# Reading a nanobody interface, edit by edit

The target is an IrrE N-terminal-like domain-containing protein from Actinomycetes: MSSPLLKLPVNTIRQNANEMAREILDEFWPERFLPVDPVQIARDMGVEVFSAELGNDVFGLIYGTPGGAEIYIDRDQPPNRYRFSVAHELGHYVEHSERPGPAAEMDYVDRRSDEDRGSPEEVYANQFAGALLMPEKELRAERARGLNDVQLARLFGVSLSALQYRLQLLGA

The starting binder is a 114-residue nanobody: QVQLVESGGGLVQAGGSLRLSCAASGSTEGAKDRGWYRQAPGKQRELVAAILISDIIVYADSVKGRFTLSRDNAKNTVYLQMNSLKPEDTAVYYCNVKGSAEYWGQGTQVTVSS

The site is mostly strands and adjoining loops, where the target's L61, Y63, Y72 and V109 lie among charged residues such as E53, E70, D107 and R111. The nanobody approaches with its three binding loops, CDR1 to CDR3, and part of its framework. Numbering runs sequentially along each chain, without an antibody scheme.

All structures and binding effects here are predicted by computer rather than measured. Each round edits the incumbent, the best binder so far, and is judged against it.

## Round 1

Q: What does L to I at position 52, in CDR2, do?

A: Predicted binding is about the same, so the incumbent stays. L52 rests on the target's L61 and Y72, and isoleucine adds Y63. However, the binder's I53 loses the target's D107, and its I56 loses the target's V58. The similarly sized side chain seems merely to redistribute the packing.

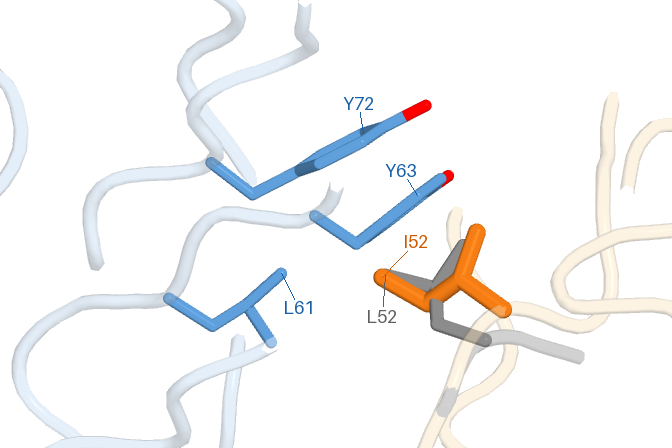
L to I at position 52 beside the target's L61, Y63 and Y72, with the old side chain gray, the new one orange and target residues blue. Here and below, any dashes link polar atoms that lie close in one sampled model; the text goes by what most predictions agree on, which may be fewer bonds.

## Round 2

Q: How about L to F at position 52?

A: The variant is a poorer predicted binder. It has no reliable pose, so its contacts are unknown. A rigid ring may be too bulky for the space leucine occupies against the target's L61 and Y72.

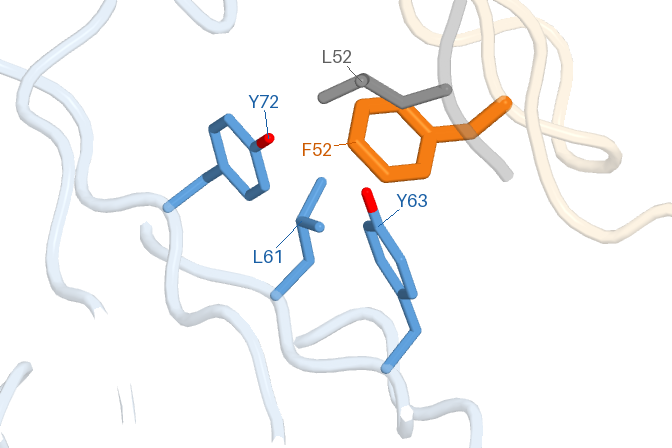
L to F at position 52, with the target's L61, Y63 and Y72.

## Round 3

Q: What follows from I to R at position 53, also in CDR2?

A: Predicted binding is weaker. I53 lies against the target's L61, Y63, D107 and V109, while the arginine variant cannot be placed with confidence. Although D107 offers an opposite charge, this mostly nonpolar patch probably suits isoleucine's compact hydrocarbon better.

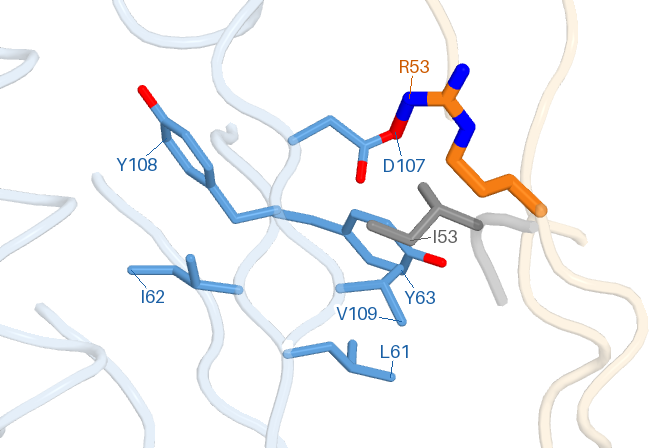
I to R at position 53, with the target's L61 to Y63 and D107 to V109.

## Round 4

Q: What happens with K to R at position 32 in CDR1, I to L at position 53 and S to Y at position 100 in CDR3?

A: The combination underperforms in silico, and its pose is uncertain. In the incumbent, K32 touches the target's Y63, hydrogen-bonds to the A104 backbone and forms a salt bridge with D107. The binder's I53 covers its patch, and S100 only grazes the target's P66 and A104. The edits preserve charge but alter shape, and none can be blamed individually.

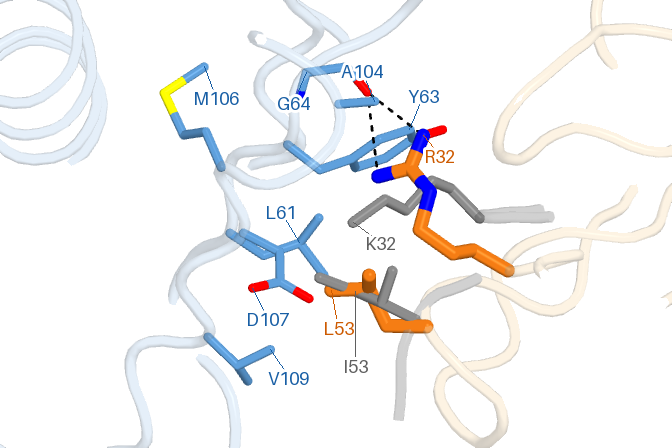
K to R at position 32 and I to L at position 53, with target residues including L61, Y63, A104 and D107.

## Round 5

Q: What is the effect of E to K at position 102, in CDR3?

A: The edit is predicted to destabilize the complex, and no dependable pose emerges. E102 only brushes the target's P66, so its contacts do not explain the loss. Reversing the charge may disturb the binder's own loop.

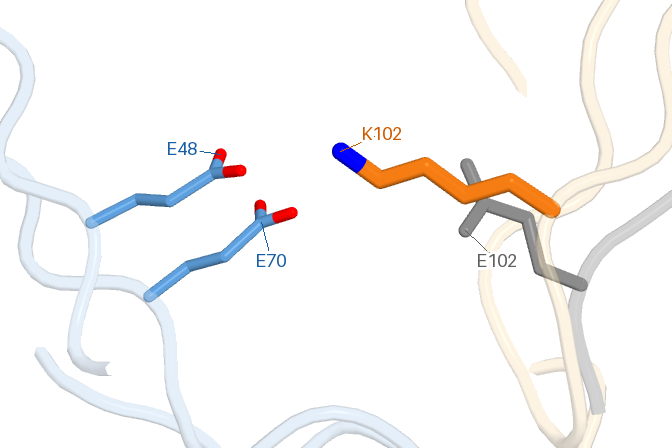
E to K at position 102, laid onto the earlier design's pose, with the target's E48 and E70.

## Round 6

Q: How does V to I at position 58, in CDR2, fare?

A: It gives a poorer predicted binder. The binder's V58 sits against the target's A52, whereas the isoleucine variant has no trustworthy placement. That contact alone does not explain why so small an addition costs anything.

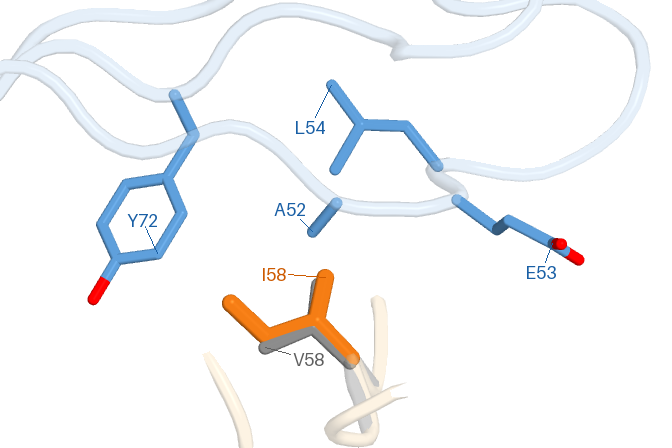
V to I at position 58, laid onto the earlier design's pose, with the target's A52, E53, L54 and Y72.

## Round 7

Q: What about G to P at position 99, in CDR3?

A: Predicted binding is weaker, with the pose unresolved. G99 barely reaches the target's T65, P66 and A104, so there is little packing to lose. Proline restricts the backbone and removes its amide hydrogen, which may distort the loop.

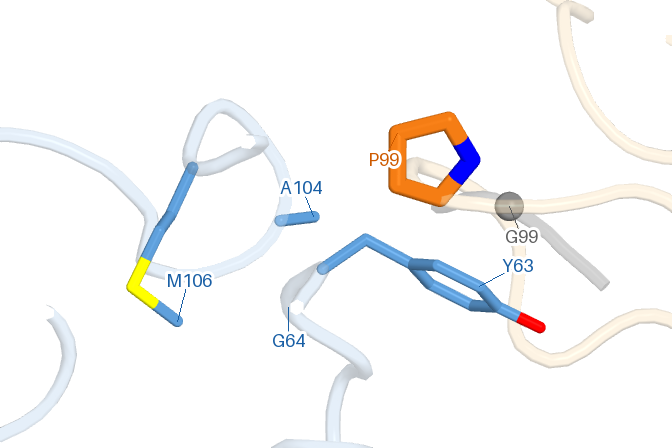
G to P at position 99, with the target's Y63, G64, A104 and M106.

## Round 8

Q: What comes of I to Y at position 53?

A: Tyrosine underperforms in silico, and the complex cannot be modelled confidently. Like arginine, it is larger and more polar than isoleucine. Both results suggest that the patch formed by the target's L61, Y63, D107 and V109 prefers a compact nonpolar partner.

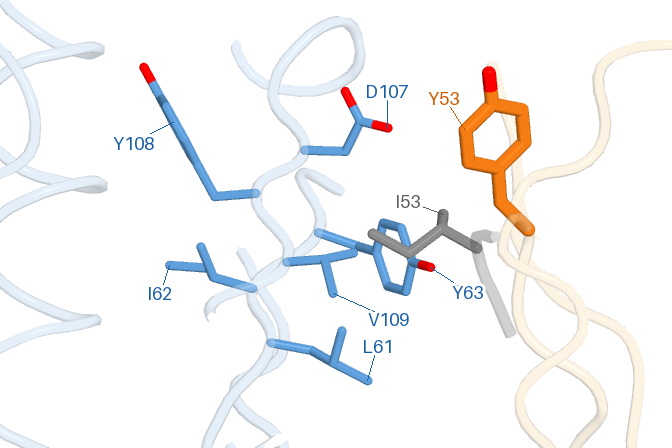
I to Y at position 53, with the target's L61 to Y63 and D107 to V109.

## Round 9

Q: What does S to E at position 54, in CDR2, do?

A: Predicted binding is far stronger, and this variant becomes the incumbent. Serine hardly reaches the target's V109 and R111. Glutamate packs against V109 and forms a salt bridge with R111. Its length and negative charge together probably turn a nearly idle position into an anchor.

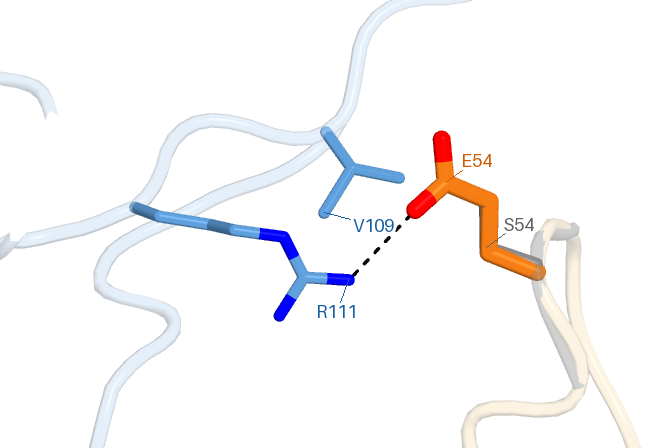
S to E at position 54, with the target's V109 and R111.

## Round 10

Q: How does K to I at position 32 compare?

A: It is predicted to destabilize the complex greatly, leaving no credible pose. In this incumbent, K32 lies against the target's Y63 and hydrogen-bonds to the A104 backbone. Isoleucine is shorter and its side chain cannot donate that bond, so lysine's reach and charged tip probably matter.

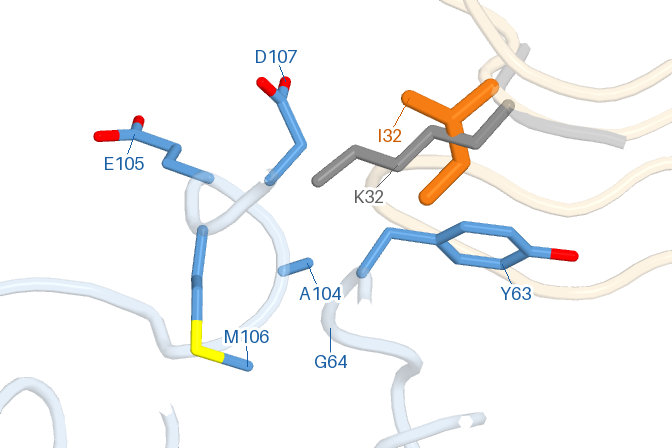
K to I at position 32, with the target's Y63, G64 and A104 to D107.

## Round 11

Q: What happens with G to A at position 99?

A: The variant is a better predicted binder and takes over as incumbent. Glycine skims the target's G64, T65 and P66, and alanine skims only P66. Elsewhere, the binder's K32, L52 and K98 gain packing against the target's D107, Y63 and T65 respectively, while I53 loses L61. The benefit looks indirect: alanine may steady the loop without proline's severe constraint.

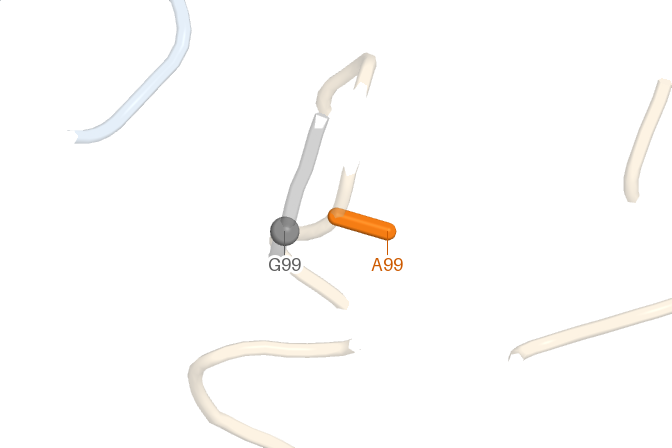
G to A at position 99, with no target residue close enough to draw.

## Round 12

Q: What follows from K to P at position 32, I to P at position 53 and E to V at position 102?

A: Predicted binding is far weaker, and the placement is unreliable. The edits remove the lysine that bonds to the target's A104 and M106 backbones and D107, and the isoleucine lying on Y63, D107 and V109. The binder's E102 had only grazed the target's P66. Lost contacts and proline-stiffened loops are both plausible causes, but the edits cannot be separated.

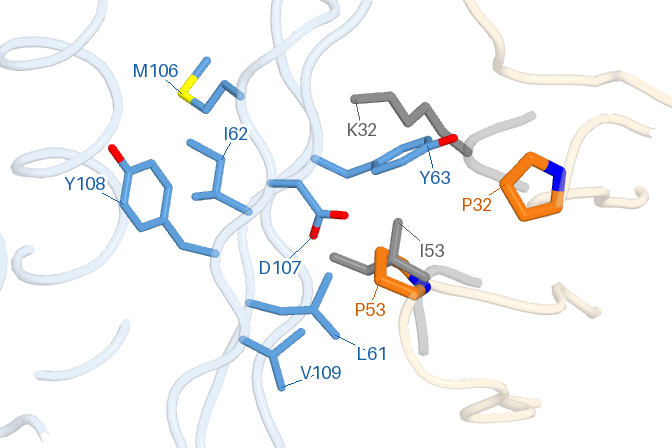
I to P at position 53 and K to P at position 32, with target residues including Y63, M106, D107 and V109.

## Round 13

Q: What is the effect of D to S at position 33, in CDR1?

A: The edit is predicted to stabilize the complex and is carried forward. D33 hydrogen-bonds to the target's Y63 but sits near the similarly negative E70. Serine still touches Y63, with neither the bond nor the charge. The binder's I53 regains the target's L61, while K32 and K98 lose packing on D107 and T65. Relief from repulsion probably outweighs the lost hydrogen bond.

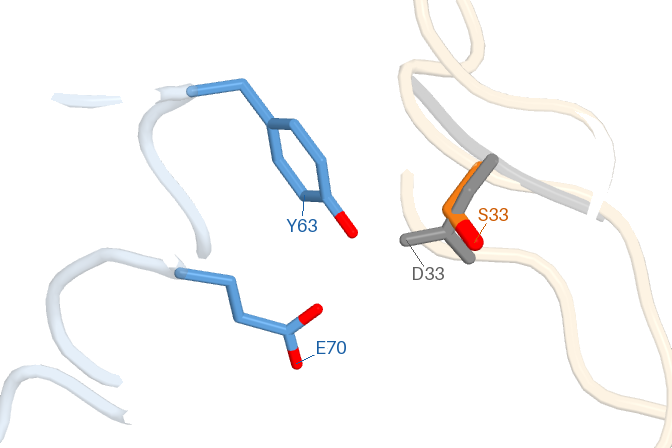
D to S at position 33, with the target's Y63 and E70.

## Round 14

Q: How do L to V at position 52, I to F at position 56 and V to Y at position 58 fare together in CDR2?

A: The trio outperforms in silico and becomes the incumbent. V52 keeps leucine's contacts with the target's L61, Y63 and Y72. F56 retains the target's V58 and L61, trading V109 for L54. Y58 keeps the target's Y72 and exchanges A52 for F50 and S51. The binder's K98 also regains the target's T65, while its L47 loses Y72. The rings may cover this surface more fully, although no single edit can take the credit.

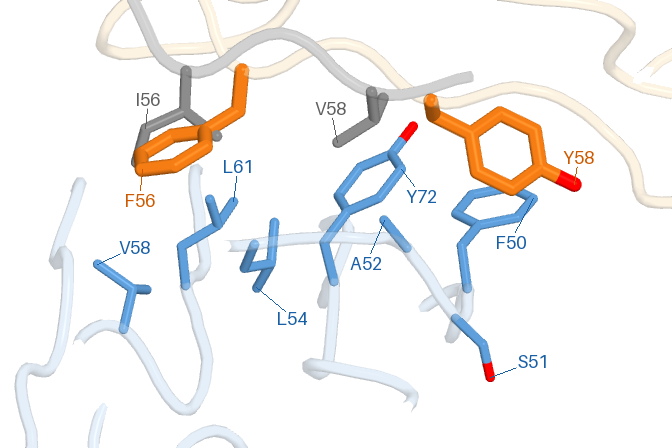
I to F at position 56 and V to Y at position 58, with target residues including F50, L54, L61 and Y72.

## Round 15

Q: What about A to I at position 99?

A: Predicted binding is essentially unchanged, so alanine stays. A99 lightly touches the target's P66 and A104, and isoleucine makes no consistent target contact. This fits a position that influences loop shape more than packing.

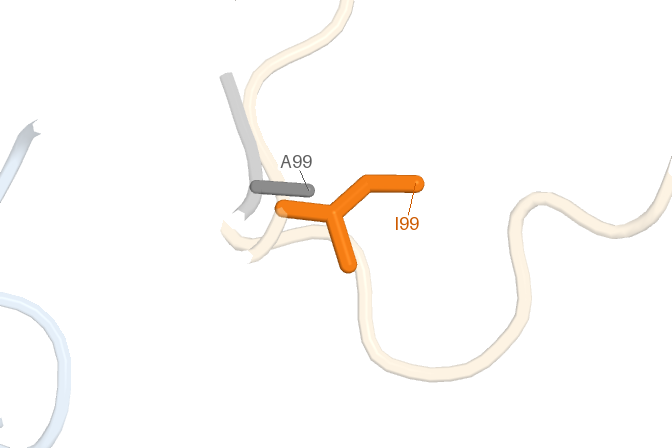
A to I at position 99, with no target residue close enough to draw.

## Round 16

Q: What does F to G at position 56 do?

A: The result is a poorer predicted binder. F56 covers the target's L54, V58 and L61, whereas glycine only brushes E53 and L54. The binder's I57 gains a backbone-to-backbone hydrogen bond with the target's E53. However, the binder's V52 loses L61, I53 loses D107, and K32 loses its salt bridge. The new bond apparently cannot offset the missing nonpolar cover and these wider losses.

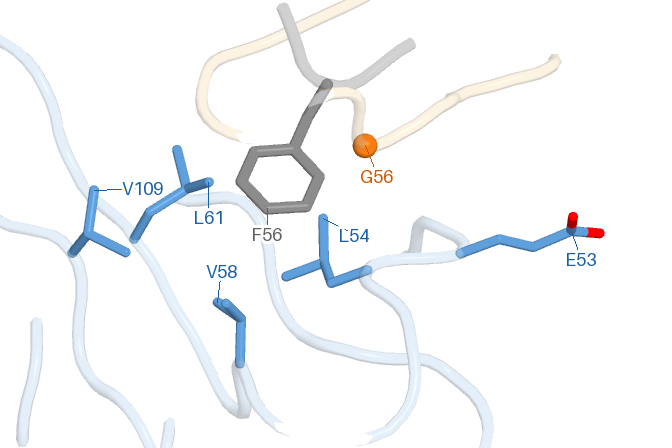
F to G at position 56, with the target's E53, L54, V58, L61 and V109.

## Round 17

Q: What comes of V to P at position 52?

A: The variant underperforms by a wide margin in silico. Proline keeps valine's contacts with the target's Y63 and Y72 but loses L61, even as the binder's S33 gains a hydrogen bond to Y63. Lost packing may contribute, and proline may also strain the CDR2 backbone.

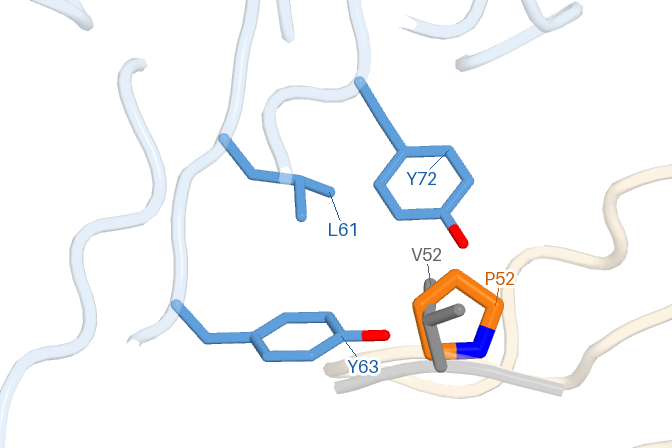
V to P at position 52, with the target's L61, Y63 and Y72.

## Round 18

Q: What happens with S to V at position 33, F to I at position 56 and I to P at position 57?

A: Predicted binding is much weaker. V33 still touches the target's Y63, and I56 keeps the target's V58 and L61 but loses L54. P57 grazes the target's E53 and L54, where isoleucine had no lasting contact. The binder's Y58 and K98 lose the target's S51 and T65, while L47 regains Y72. Reduced cover and a constrained backbone may both matter, but their shares are unknown.

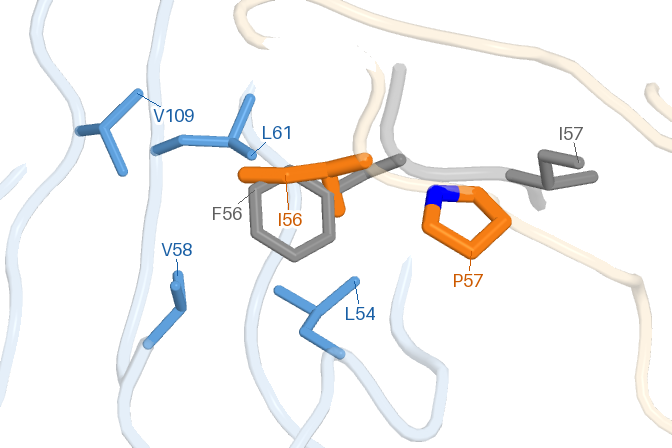
F to I at position 56 and I to P at position 57, with the target's L54, V58, L61 and V109.

## What this target wants

The best design comes from round 14 and carries the edits S33, V52, E54, F56, Y58 and A99. It is a far better predicted binder than the start, with a confidently modelled interface.

Its sequence is: QVQLVESGGGLVQAGGSLRLSCAASGSTEGAKSRGWYRQAPGKQRELVAAIVIEDFIYYADSVKGRFTLSRDNAKNTVYLQMNSLKPEDTAVYYCNVKASAEYWGQGTQVTVSS

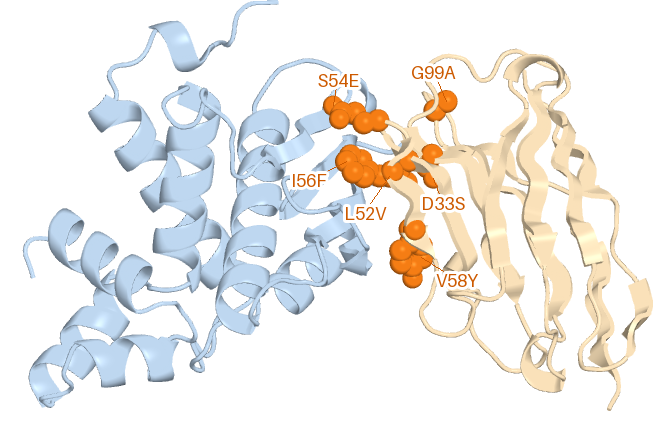
The whole final complex, with the target pale blue, the binder pale orange and side chains that differ from the start as orange spheres.

The predictions favor a nonpolar CDR2 core: a compact aliphatic residue at binder position 52 against the target's L61, Y63 and Y72, and isoleucine at 53 reaching V109. Aromatic F56 and Y58 extend this cover toward the target's L54 and F50, though they were introduced only alongside V52.

Around that core, they favor matched charges. The binder's E54 pairs with the target's R111, and K32 reaches D107 and the A104 backbone. Small, neutral serine suits binder position 33 near the target's E70, while 99 does better with alanine than glycine and gains nothing from isoleucine. The binder's D61, K64 and K98 pair with the target's R75, E53 and E70 respectively, but were never edited.

The predictions disfavor phenylalanine at binder position 52, large polar residues at 53, isoleucine at 32, glycine at 56 and lysine at 102. Isoleucine at 58 also underperforms in the starting design. Every variant with a newly introduced proline is a poorer predicted binder, although only positions 52 and 99 test it alone.